# Varying an antibody Fv against proteinase inhibitor I13

Target, proteinase inhibitor I13 from Mesangiospermae: MADQCEGKDSWPELLGAQGTVAKETIESENSLVKAEIVLEGTIVPINIRRQCDRVRVWVDTDGIVTRVPTIG

Starting Fv, with VH and VL each numbered sequentially: VH: QVQLVQSGAEVKKPGSSVKVSCKASGGNFSNSQNHWVRQAPGQGLEYLGYIVPRFDYINYNEKFKGRVTITADKSTSTAYMELSSLRSEDTAVYYCARYESSKREPGPSYWGQGTMVTVSS VL: DVVMTQSPLSLPVTLGQPASISCRSSQSLVDDDGDTQLYWFQQRPGQSPRRLIYKVSNLDSGVPDRFSGSGSGTDFTLKISRVEAEDVGVYYCMQLTGMPRTFGQGTKLEIK

The predicted pose of the binder on its target:
Amino acid sequence: MADQCEGKDSWPELLGAQGTVAKETIESENSLVKAEIVLEGTIVPINIRRQCDRVRVWVDTDGIVTRVPTIG
Amino acid sequence: QVQLVQSGAEVKKPGSSVKVSCKASGGNFSNSQNHWVRQAPGQGLEYLGYIVPRFDYINYNEKFKGRVTITADKSTSTAYMELSSLRSEDTAVYYCARYESSKREPGPSYWGQGTMVTVSS
Amino acid sequence: DVVMTQSPLSLPVTLGQPASISCRSSQSLVDDDGDTQLYWFQQRPGQSPRRLIYKVSNLDSGVPDRFSGSGSGTDFTLKISRVEAEDVGVYYCMQLTGMPRTFGQGTKLEIK
């Protein structure tokens, strides 16, 4: 409850989409977030708290979304 | 085959800045993860940060708190690390390192030759 | 910062004998994806570091199979089954799970 973020917080439908399309879709559907495209294999910092203003869009080397994009 | 060639040694005064370059040949520069690591004389390795040029995804070691800037120029396949407000303890060999993006083999696997930066009065 | 502690810091070994290097982290190295981001590097005298092992136990391409890695959580080991002259150098463990990414102090392997 205390970690609940406003608006849509998950995009299962974007799995397999182009990463740039996914970023545009996410930011249009939740104006409170910024989507960051991240290549698979990148080691990112562990989150101490859920970041409500960020969605990481994980892509392969072809730019295809490989994980369900979610706020955090 | 990826090869990383770094700029030459530098001698700097305290308070100044240094910018080290790392030119890649081979591989896919835009998709690679470009890491910066330093080694003070007789000491171990210290991590500075990395950039993935394709999407400008950057991550820094917060210890340097605004003194380090990592950039990439995709047109020349060259990564840069700039360290400002230099102190004598910044004297070190600075390495660039790279790996091609892969779910199976993360972390740096190709290393430049190193750039000695000496900070002295 | 995640502190990486290696032991021993100096390791004289007779040619052909095994060597073992311990690396312990101040916190778990398991990341959000369930991967353990613990790496081993070798730095031969006068050379840049070279990756030996990624994600605890996976041997890098071109690394002889006399090298092996093991461990979990916070406690990790690099082993060389039969030390050869070319193995002289400093060995570092590195964690990529926490920020900043950190290395152990290094273990200097020498032939006695």
């Amino acid at each position: 409850m205390a970690d609940q973020c406003e608006g849509k917080d998950s995009w299962p439908e974007l799995l397999g989409a182009q990463g740039t399309v996914a970023k545009e879709t996410i930011e249009s559907e939740n104006s409170l977030v910024k989507a960051e495209i991240v290549l698979e294999g990148t080691i990112v910092p562990i989150n101490i708290r859920r970041q409500c203003d960020r969605v990481r869009v994980w892509v392969d080397t072809d730019g295809i979304v490989t994980r369900v994009p979610t706020i955090g | 085959q990826v090869q990383l060639v770094q700029s030459g040694a530098e001698v700097k005064k305290p308070g100044s800045s240094v910018k080290v370059s790392c030119k890649a040949s081979g591989g896919n520069f835009s998709n690679s993860q470009n890491h910066w690591v330093r080694q003070a004389p007789g000491q171990g390795l210290e991590y500075l940060g990395y950039i993935v040029p394709r999407f400008d995804y950057i991550n820094y070691n917060e210890k340097f708190k605004g003194r380090v800037t990592i950039t990439a120029d995709k047109s020349t396949s060259t990564a840069y690390m700039e360290l400002s407000s230099l102190r004598s303890e910044d004297t070190a060999v600075y390495y660039c390192a790279r790996y091609e993006s892969s779910k199976r083999e993360p972390g740096p696997s190709y290393w430049g030759q190193g750039t000695m930066v000496t900070v002295s009065s | 910062d995640v502190v990486m502690t290696q032991s021993p810091l100096s390791l004289p070994v007779t040619l052909g004998q095994p060597a073992s290097i311990s690396c312990r982290s101040s916190q778990s190295l398991v990341d959000d994806d369930g991967d353990t981001q613990l790496y081993w590097f070798q730095q031969r005298p006068g050379q840049s570091p070279r990756r030996l092992i990624y994600k605890v136990s996976n041997l890098d391409s071109g690394v002889p199979d006399r090298f092996s890695g093991s461990g979990s959580g916070t406690d990790f080991t690099l082993k060389i089954s039969r030390v050869e002259a070319e193995d002289v150098g400093v060995y570092y463990c590195m964690q990529l799970t926490g920020m900043p990414r950190t290395f152990g102090q290094g273990t200097k392997l020498e032939i006695k």

All structures and outcomes here are predictions, with no affinity measurements behind them.

## CDR-H2 and the light-chain loops

Step 1. What does VH Y50K/N59S with VL D32S do to the starting design?

Prediction: The variant underperforms in silico. Originally, VH Tyr50 lies against target Thr42 and hydrogen-bonds to the target's Ile43 backbone, VH Asn59 meets target Pro45, and VL Asp32 grazes target Ile46. The variant cannot be placed reliably, and no single swap can be blamed. The start remains the incumbent, the best design so far.

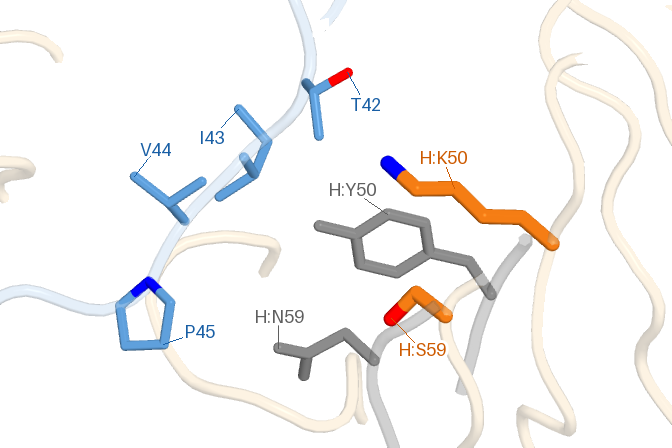
VH Y50K/N59S beside target Thr42, Ile43 and Pro45, with old side chains gray, new ones orange and target residues blue. Throughout, dashed lines are the polar contacts of just the one model drawn; the discussion ignores those that don't recur across predictions.

Step 2. How does VH Y57T fare?

Prediction: Predicted binding is reduced. VH Tyr57 spans target Glu36, Val38, Thr42 and Val44. A short threonine may cover too little of that patch in this background, though the variant's pose is uncertain.

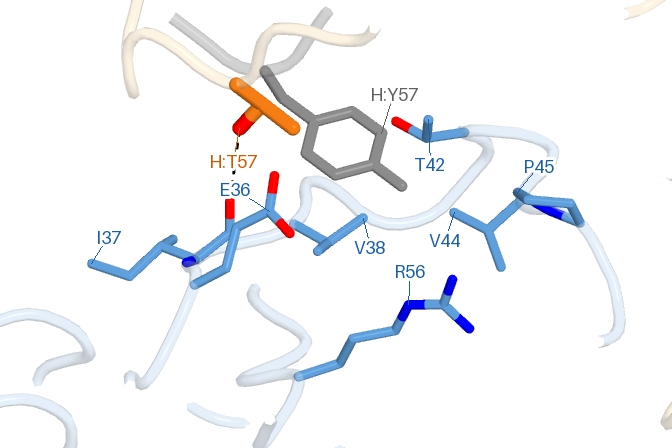
VH Y57T with target Glu36, Val38, Thr42 and Val44.

Step 3. What follows from VH R54K with VL D31E/R101K?

Prediction: The trio scores below the incumbent. VH Arg54 and VL Arg101 hydrogen-bond to the target backbone at Thr61 and Ile43, respectively, while VL Asp31 skims target Ile46. Each swap keeps its charge but changes reach or shape, so geometry may matter. No dependable pose shows where.

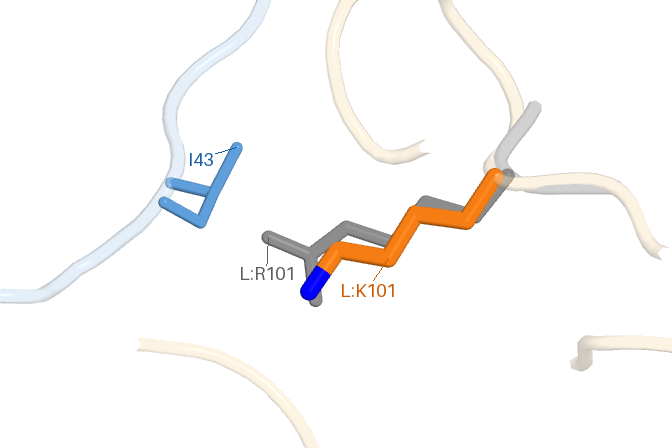
VL R101K near target Ile43, with the variant overlaid on the earlier design's pose.

Step 4. Where does VL L96V rank?

Prediction: Predicted affinity is lower. VL Leu96 makes a hydrophobic contact with target Ile43. Valine, one carbon smaller, may fall short of it, but the modelled complex is too uncertain to tell.

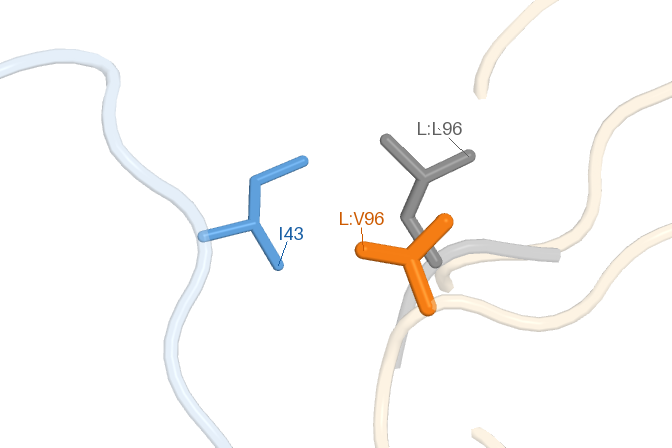
VL L96V beside target Ile43.

Step 5. What about VH F55L with VL V30I/L96I?

Prediction: This set underperforms in silico. In the incumbent, VH Phe55 rests on target Ile37 and Val59, VL Leu96 meets target Ile43, and VL Val30 brushes target Ile46. Staying hydrophobic is apparently not enough, although the variant yields no trustworthy pose to inspect.

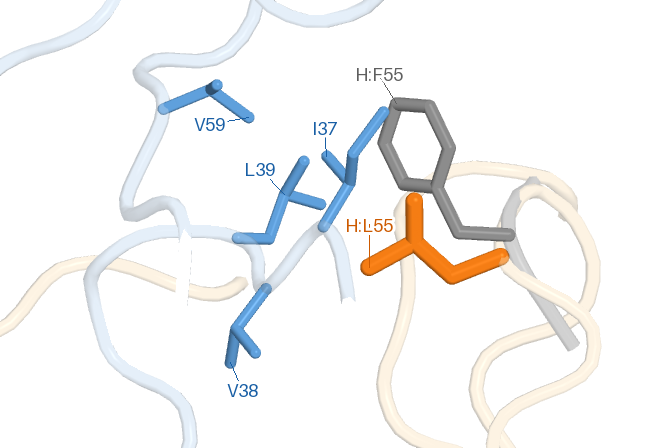
VH F55L near target Ile37 and Val59, superimposed on the earlier design's pose.

Step 6. How does VL D33Y/T36I/R101F compare?

Prediction: It scores far above the incumbent, and all three swaps carry forward. VL Tyr33 trades aspartate's salt bridge to target Arg67 for a hydrogen bond, and leans on target Trp58 and Arg67. VL Phe101 keeps arginine's packing against target Ile43 but loses its backbone hydrogen bond. VL position 36 has no lasting contact before or after.

Elsewhere, VH Tyr99 gains contact with target Ile43 as VL Gln37 loses it, and VL Asp32 hydrogen-bonds to the target's Asn47 backbone. A nonpolar ring may suit the target's Ile43 better than a charge does, but this step cannot apportion credit.

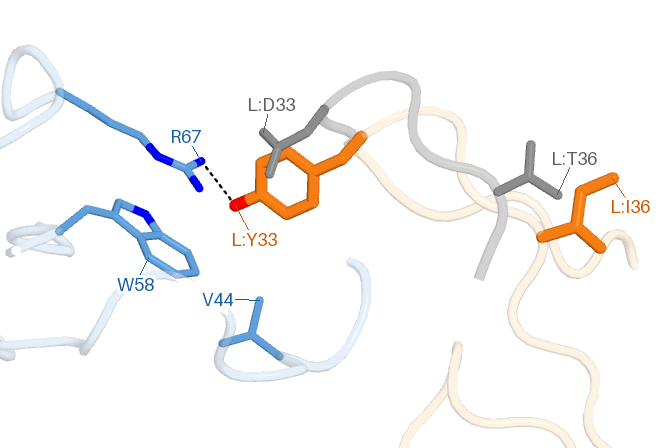
VL D33Y/T36I with target Val44, Trp58 and Arg67.

## Around target Thr42, Ile43 and Arg67

Step 7. What happens with VH V52F?

Prediction: Predicted binding is sharply reduced. VH Val52 sits at the edge of contact with target Leu39 and Thr42. A phenyl ring might crowd that space, an inference with no reliable pose to support it.

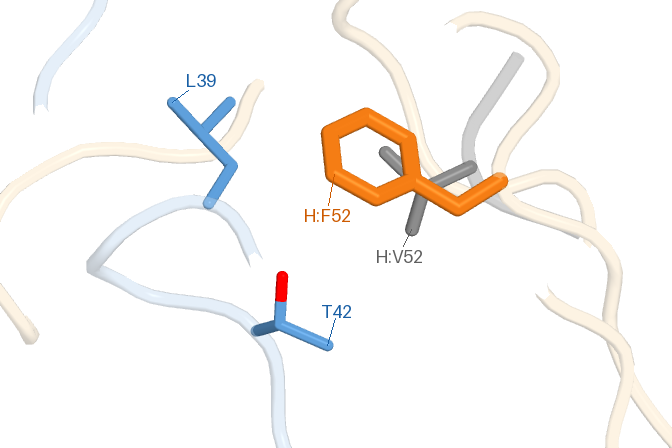
VH V52F beside target Leu39 and Thr42.

Step 8. What is the effect of VL Y39N?

Prediction: Predicted binding is essentially unchanged, and the swap is not kept. VL Tyr39 only grazes target Ile43, and asparagine makes no steady contact. Other contacts shift: VH Tyr57 gains a hydrogen bond to target Arg56, for example, while VH Gln33 loses one to the target's Gly41 backbone. The gains and losses may balance.

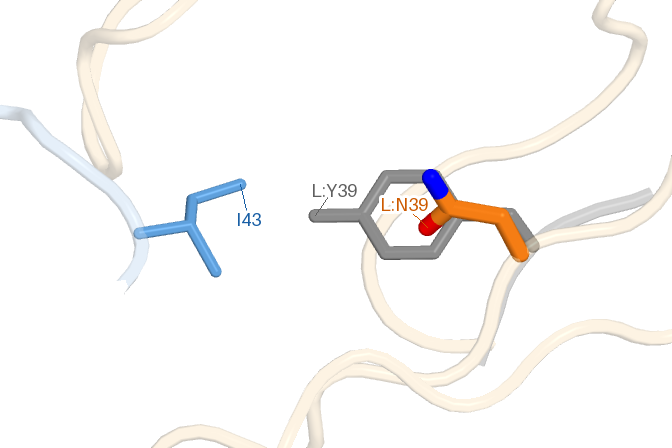
VL Y39N near target Ile43.

Step 9. How does VL Y33D fare?

Prediction: It outperforms the incumbent in silico and replaces it. Restoring VL Asp33 gives up tyrosine's packing and hydrogen bond but recovers the salt bridge to target Arg67. Charge pairing seems worth more here than aromatic surface. The gain in step 6 therefore probably comes from VL T36I, VL R101F or both.

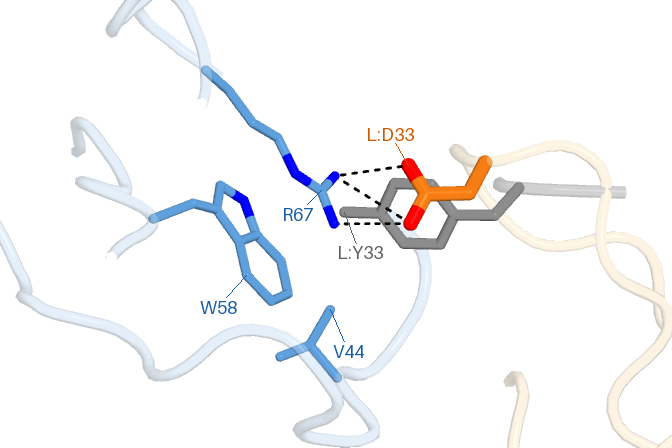
VL Y33D with target Val44, Trp58 and Arg67.

## The CDR-H2 aromatics and CDR-L1

Step 10. What does VH F55Y with VL V30L/L96I do?

Prediction: Predicted affinity is lower. VH Tyr55 still covers target Ile37 and Val59, and VL Ile96 still meets target Ile43. VL Leu30 loses valine's faint touch on target Ile46, and the salt bridge from VL Asp33 to target Arg67 disappears. That loss may explain the drop, but cannot be traced to one swap.

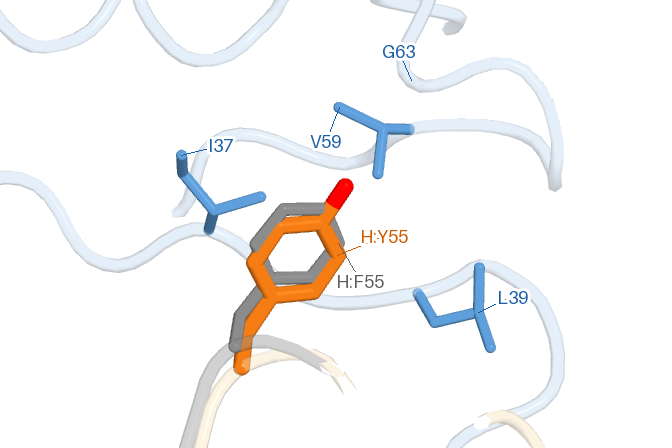
VH F55Y with target Ile37, Leu39 and Val59.

Step 11. Where does VH Y57T rank on the present incumbent?

Prediction: The two score about level, so VH Tyr57 stays. Threonine exchanges the ring's broad packing for a hydrogen bond to the target's Ile37 backbone. VH Gln33 and Val52 gain packing on target Ile43 and Thr42, respectively, while VH Gln33 and Tyr50 lose hydrogen bonds to the target backbone. The same swap is costly in step 2, suggesting that this improved background depends less on the ring.

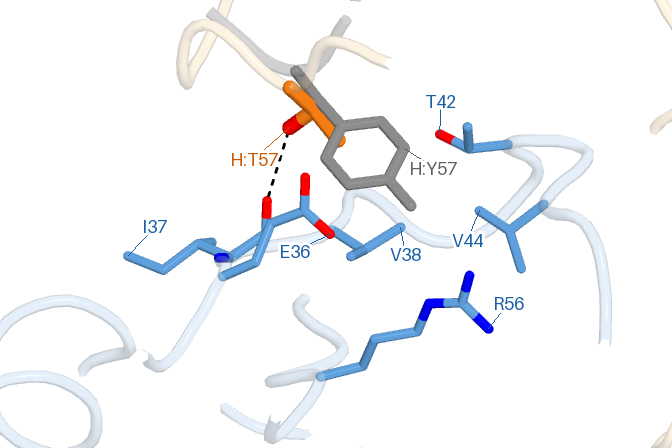
VH Y57T with target Glu36, Ile37, Val38, Thr42 and Val44.

Step 12. What comes of VL D31Y?

Prediction: The variant scores below the incumbent. Tyrosine settles against target Ile46, which aspartate hardly reaches. However, VL Asp32 loses its packing on that residue, VL Phe101 leaves target Ile43, and VL Asp33 loses its salt bridge to target Arg67. The added bulk appears to displace more useful contacts than it supplies.

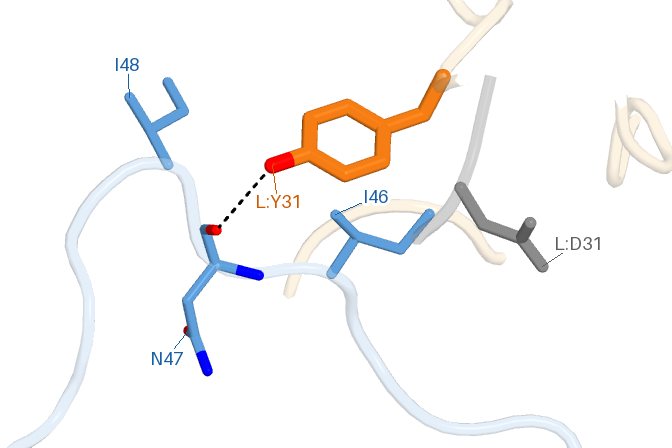
VL D31Y beside target Ile46, Asn47 and Ile48.

Step 13. How does VH Y57F compare?

Prediction: Predicted affinity is about the same, and the incumbent holds. Phenylalanine covers target Glu36, Val38, Thr42 and Val44 just as tyrosine does, so the hydroxyl seems dispensable.

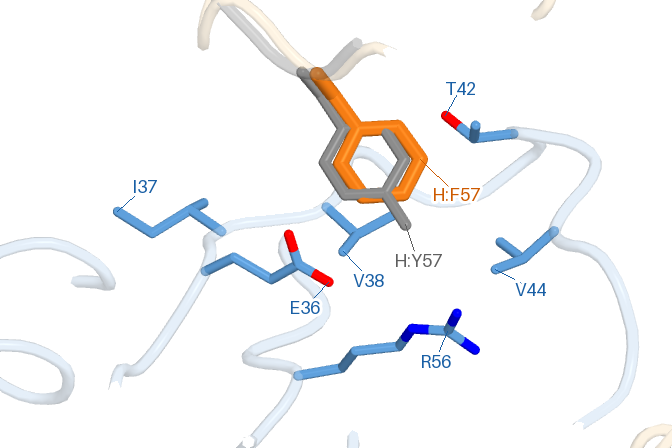
VH Y57F with target Glu36, Val38, Thr42 and Val44.

## CDR-H3 and the surrounding loops

Step 14. What follows from VH S101G/S102N with VL D31I?

Prediction: Predicted binding is reduced. VH Gly101 loses serine's light contact with target Glu40 and Thr42. VH Asn102 closes on target Gly41, VH Lys103 gains a backbone hydrogen bond there, and VL Ile31 presses against target Ile46. Yet the VL Asp32, Asp33 and Phe101 contacts lost in step 12 vanish again. This hints at hydrophobic bulk at VL position 31 as the cause, without isolating it.

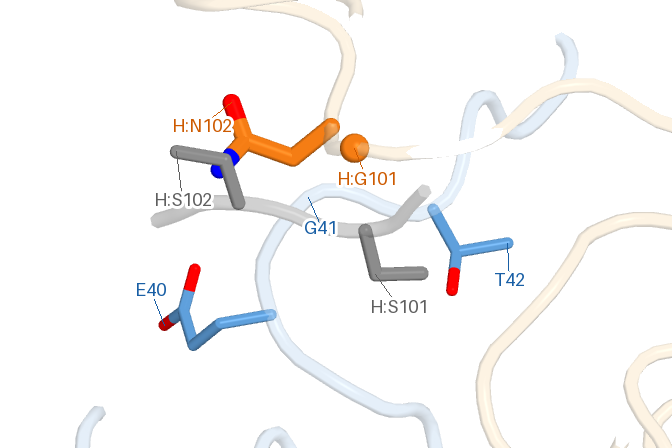
VH S101G/S102N beside target Glu40, Gly41 and Thr42.

Step 15. What about VH R54Y/Y57M with VL F101G?

Prediction: It underperforms in silico by a wide margin, and its placement is unresolved. The swaps remove the arginine that bonds to the target's Thr61 backbone, the VH Tyr57 ring, and the VL Phe101 ring lying on target Ile43 and Pro45. Glycine could leave a hydrophobic gap, but any of the three may contribute.

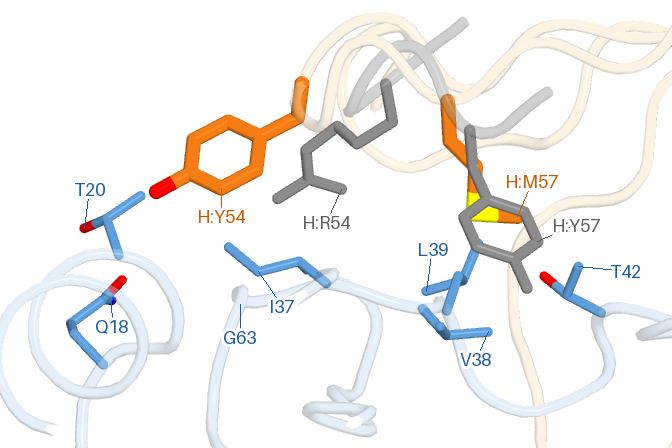
VH R54Y/Y57M with target residues including Ile37, Val38, Leu39 and Thr42.

Step 16. What does VH S101I do?

Prediction: Predicted binding is improved, making this the incumbent. Where serine only skims target Glu40 and Thr42, isoleucine nestles against target Leu39, Gly41 and Thr42. VH Tyr99 takes over from VH Gln33 in hydrogen-bonding to the target's Gly41 backbone. VH Gln33 shifts from target Thr42 to Ile43, and VH Tyr50 loses its packing on target Thr42. The larger nonpolar side chain plausibly fills space that serine leaves open.

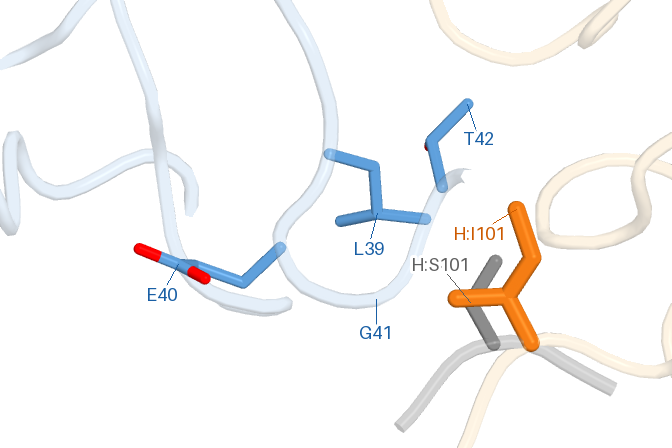
VH S101I with target Leu39, Glu40, Gly41 and Thr42.

Step 17. How does VH R54H fare?

Prediction: It scores below the incumbent. Arginine's hydrogen bond to the target's Thr61 backbone gives way to glancing contact with target Leu39 and Thr61. Histidine is probably too short to make the same bond.

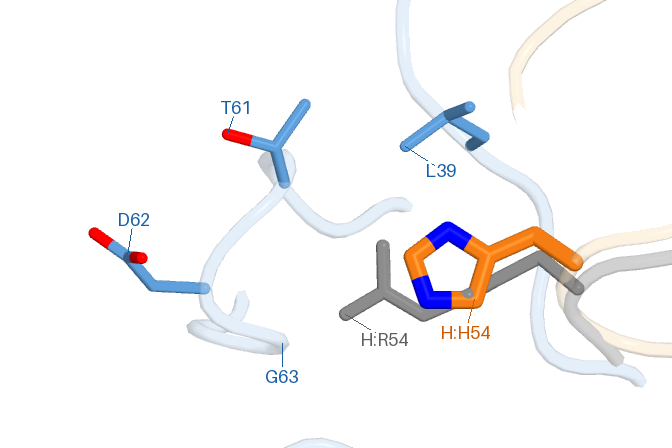
VH R54H near target Leu39, Thr61, Asp62 and Gly63.

## The whole interface

The best design is that of step 16. It carries VH S101I and VL T36I/R101F, and its predicted affinity is far higher than the start's.

Its sequence: VH: QVQLVQSGAEVKKPGSSVKVSCKASGGNFSNSQNHWVRQAPGQGLEYLGYIVPRFDYINYNEKFKGRVTITADKSTSTAYMELSSLRSEDTAVYYCARYEISKREPGPSYWGQGTMVTVSS VL: DVVMTQSPLSLPVTLGQPASISCRSSQSLVDDDGDIQLYWFQQRPGQSPRRLIYKVSNLDSGVPDRFSGSGSGTDFTLKISRVEAEDVGVYYCMQLTGMPFTFGQGTKLEIK

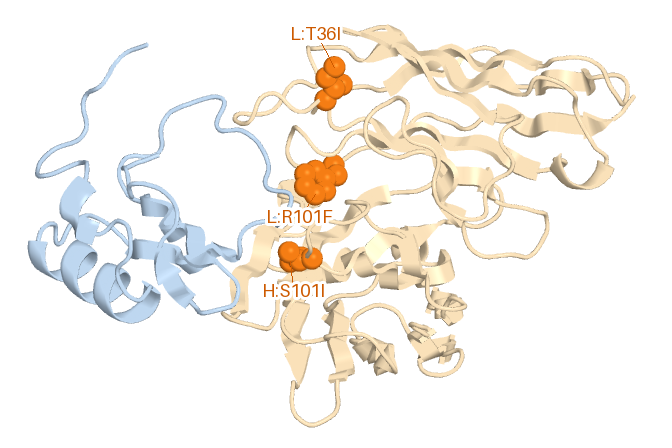
The final complex, with the target pale blue, the binder pale orange and the side chains changed by VH S101I and VL T36I/R101F as orange spheres.

The predictions favor a binder that wraps the target's Leu39 to Ile46 stretch in largely nonpolar side chains. VH Ile101 covers target Leu39, Gly41 and Thr42, VH Tyr99 and VL Leu96 meet target Ile43, and VL Met99 and Phe101 lie on target Pro45. The benefit of VL Phe101 is never separated from that of VL Ile36. On the target's strands, VH Phe55 supplies a hydrophobic ring, while VH position 57 accepts tyrosine, phenylalanine or threonine in the improved background.

They also favor well-placed polar groups: an acid at VL position 33 for target Arg67, a long hydrogen-bond donor at VH position 54 for the target's Thr61 backbone, and bonds from VH Gln33, VH Tyr99 and VL Thr97 to the backbone of the wrapped loop.

They argue against large rings at VH position 52 and VL position 31, against shortening VH Arg54 or VL Leu96, and against extra packing gained at the expense of the salt bridge to target Arg67.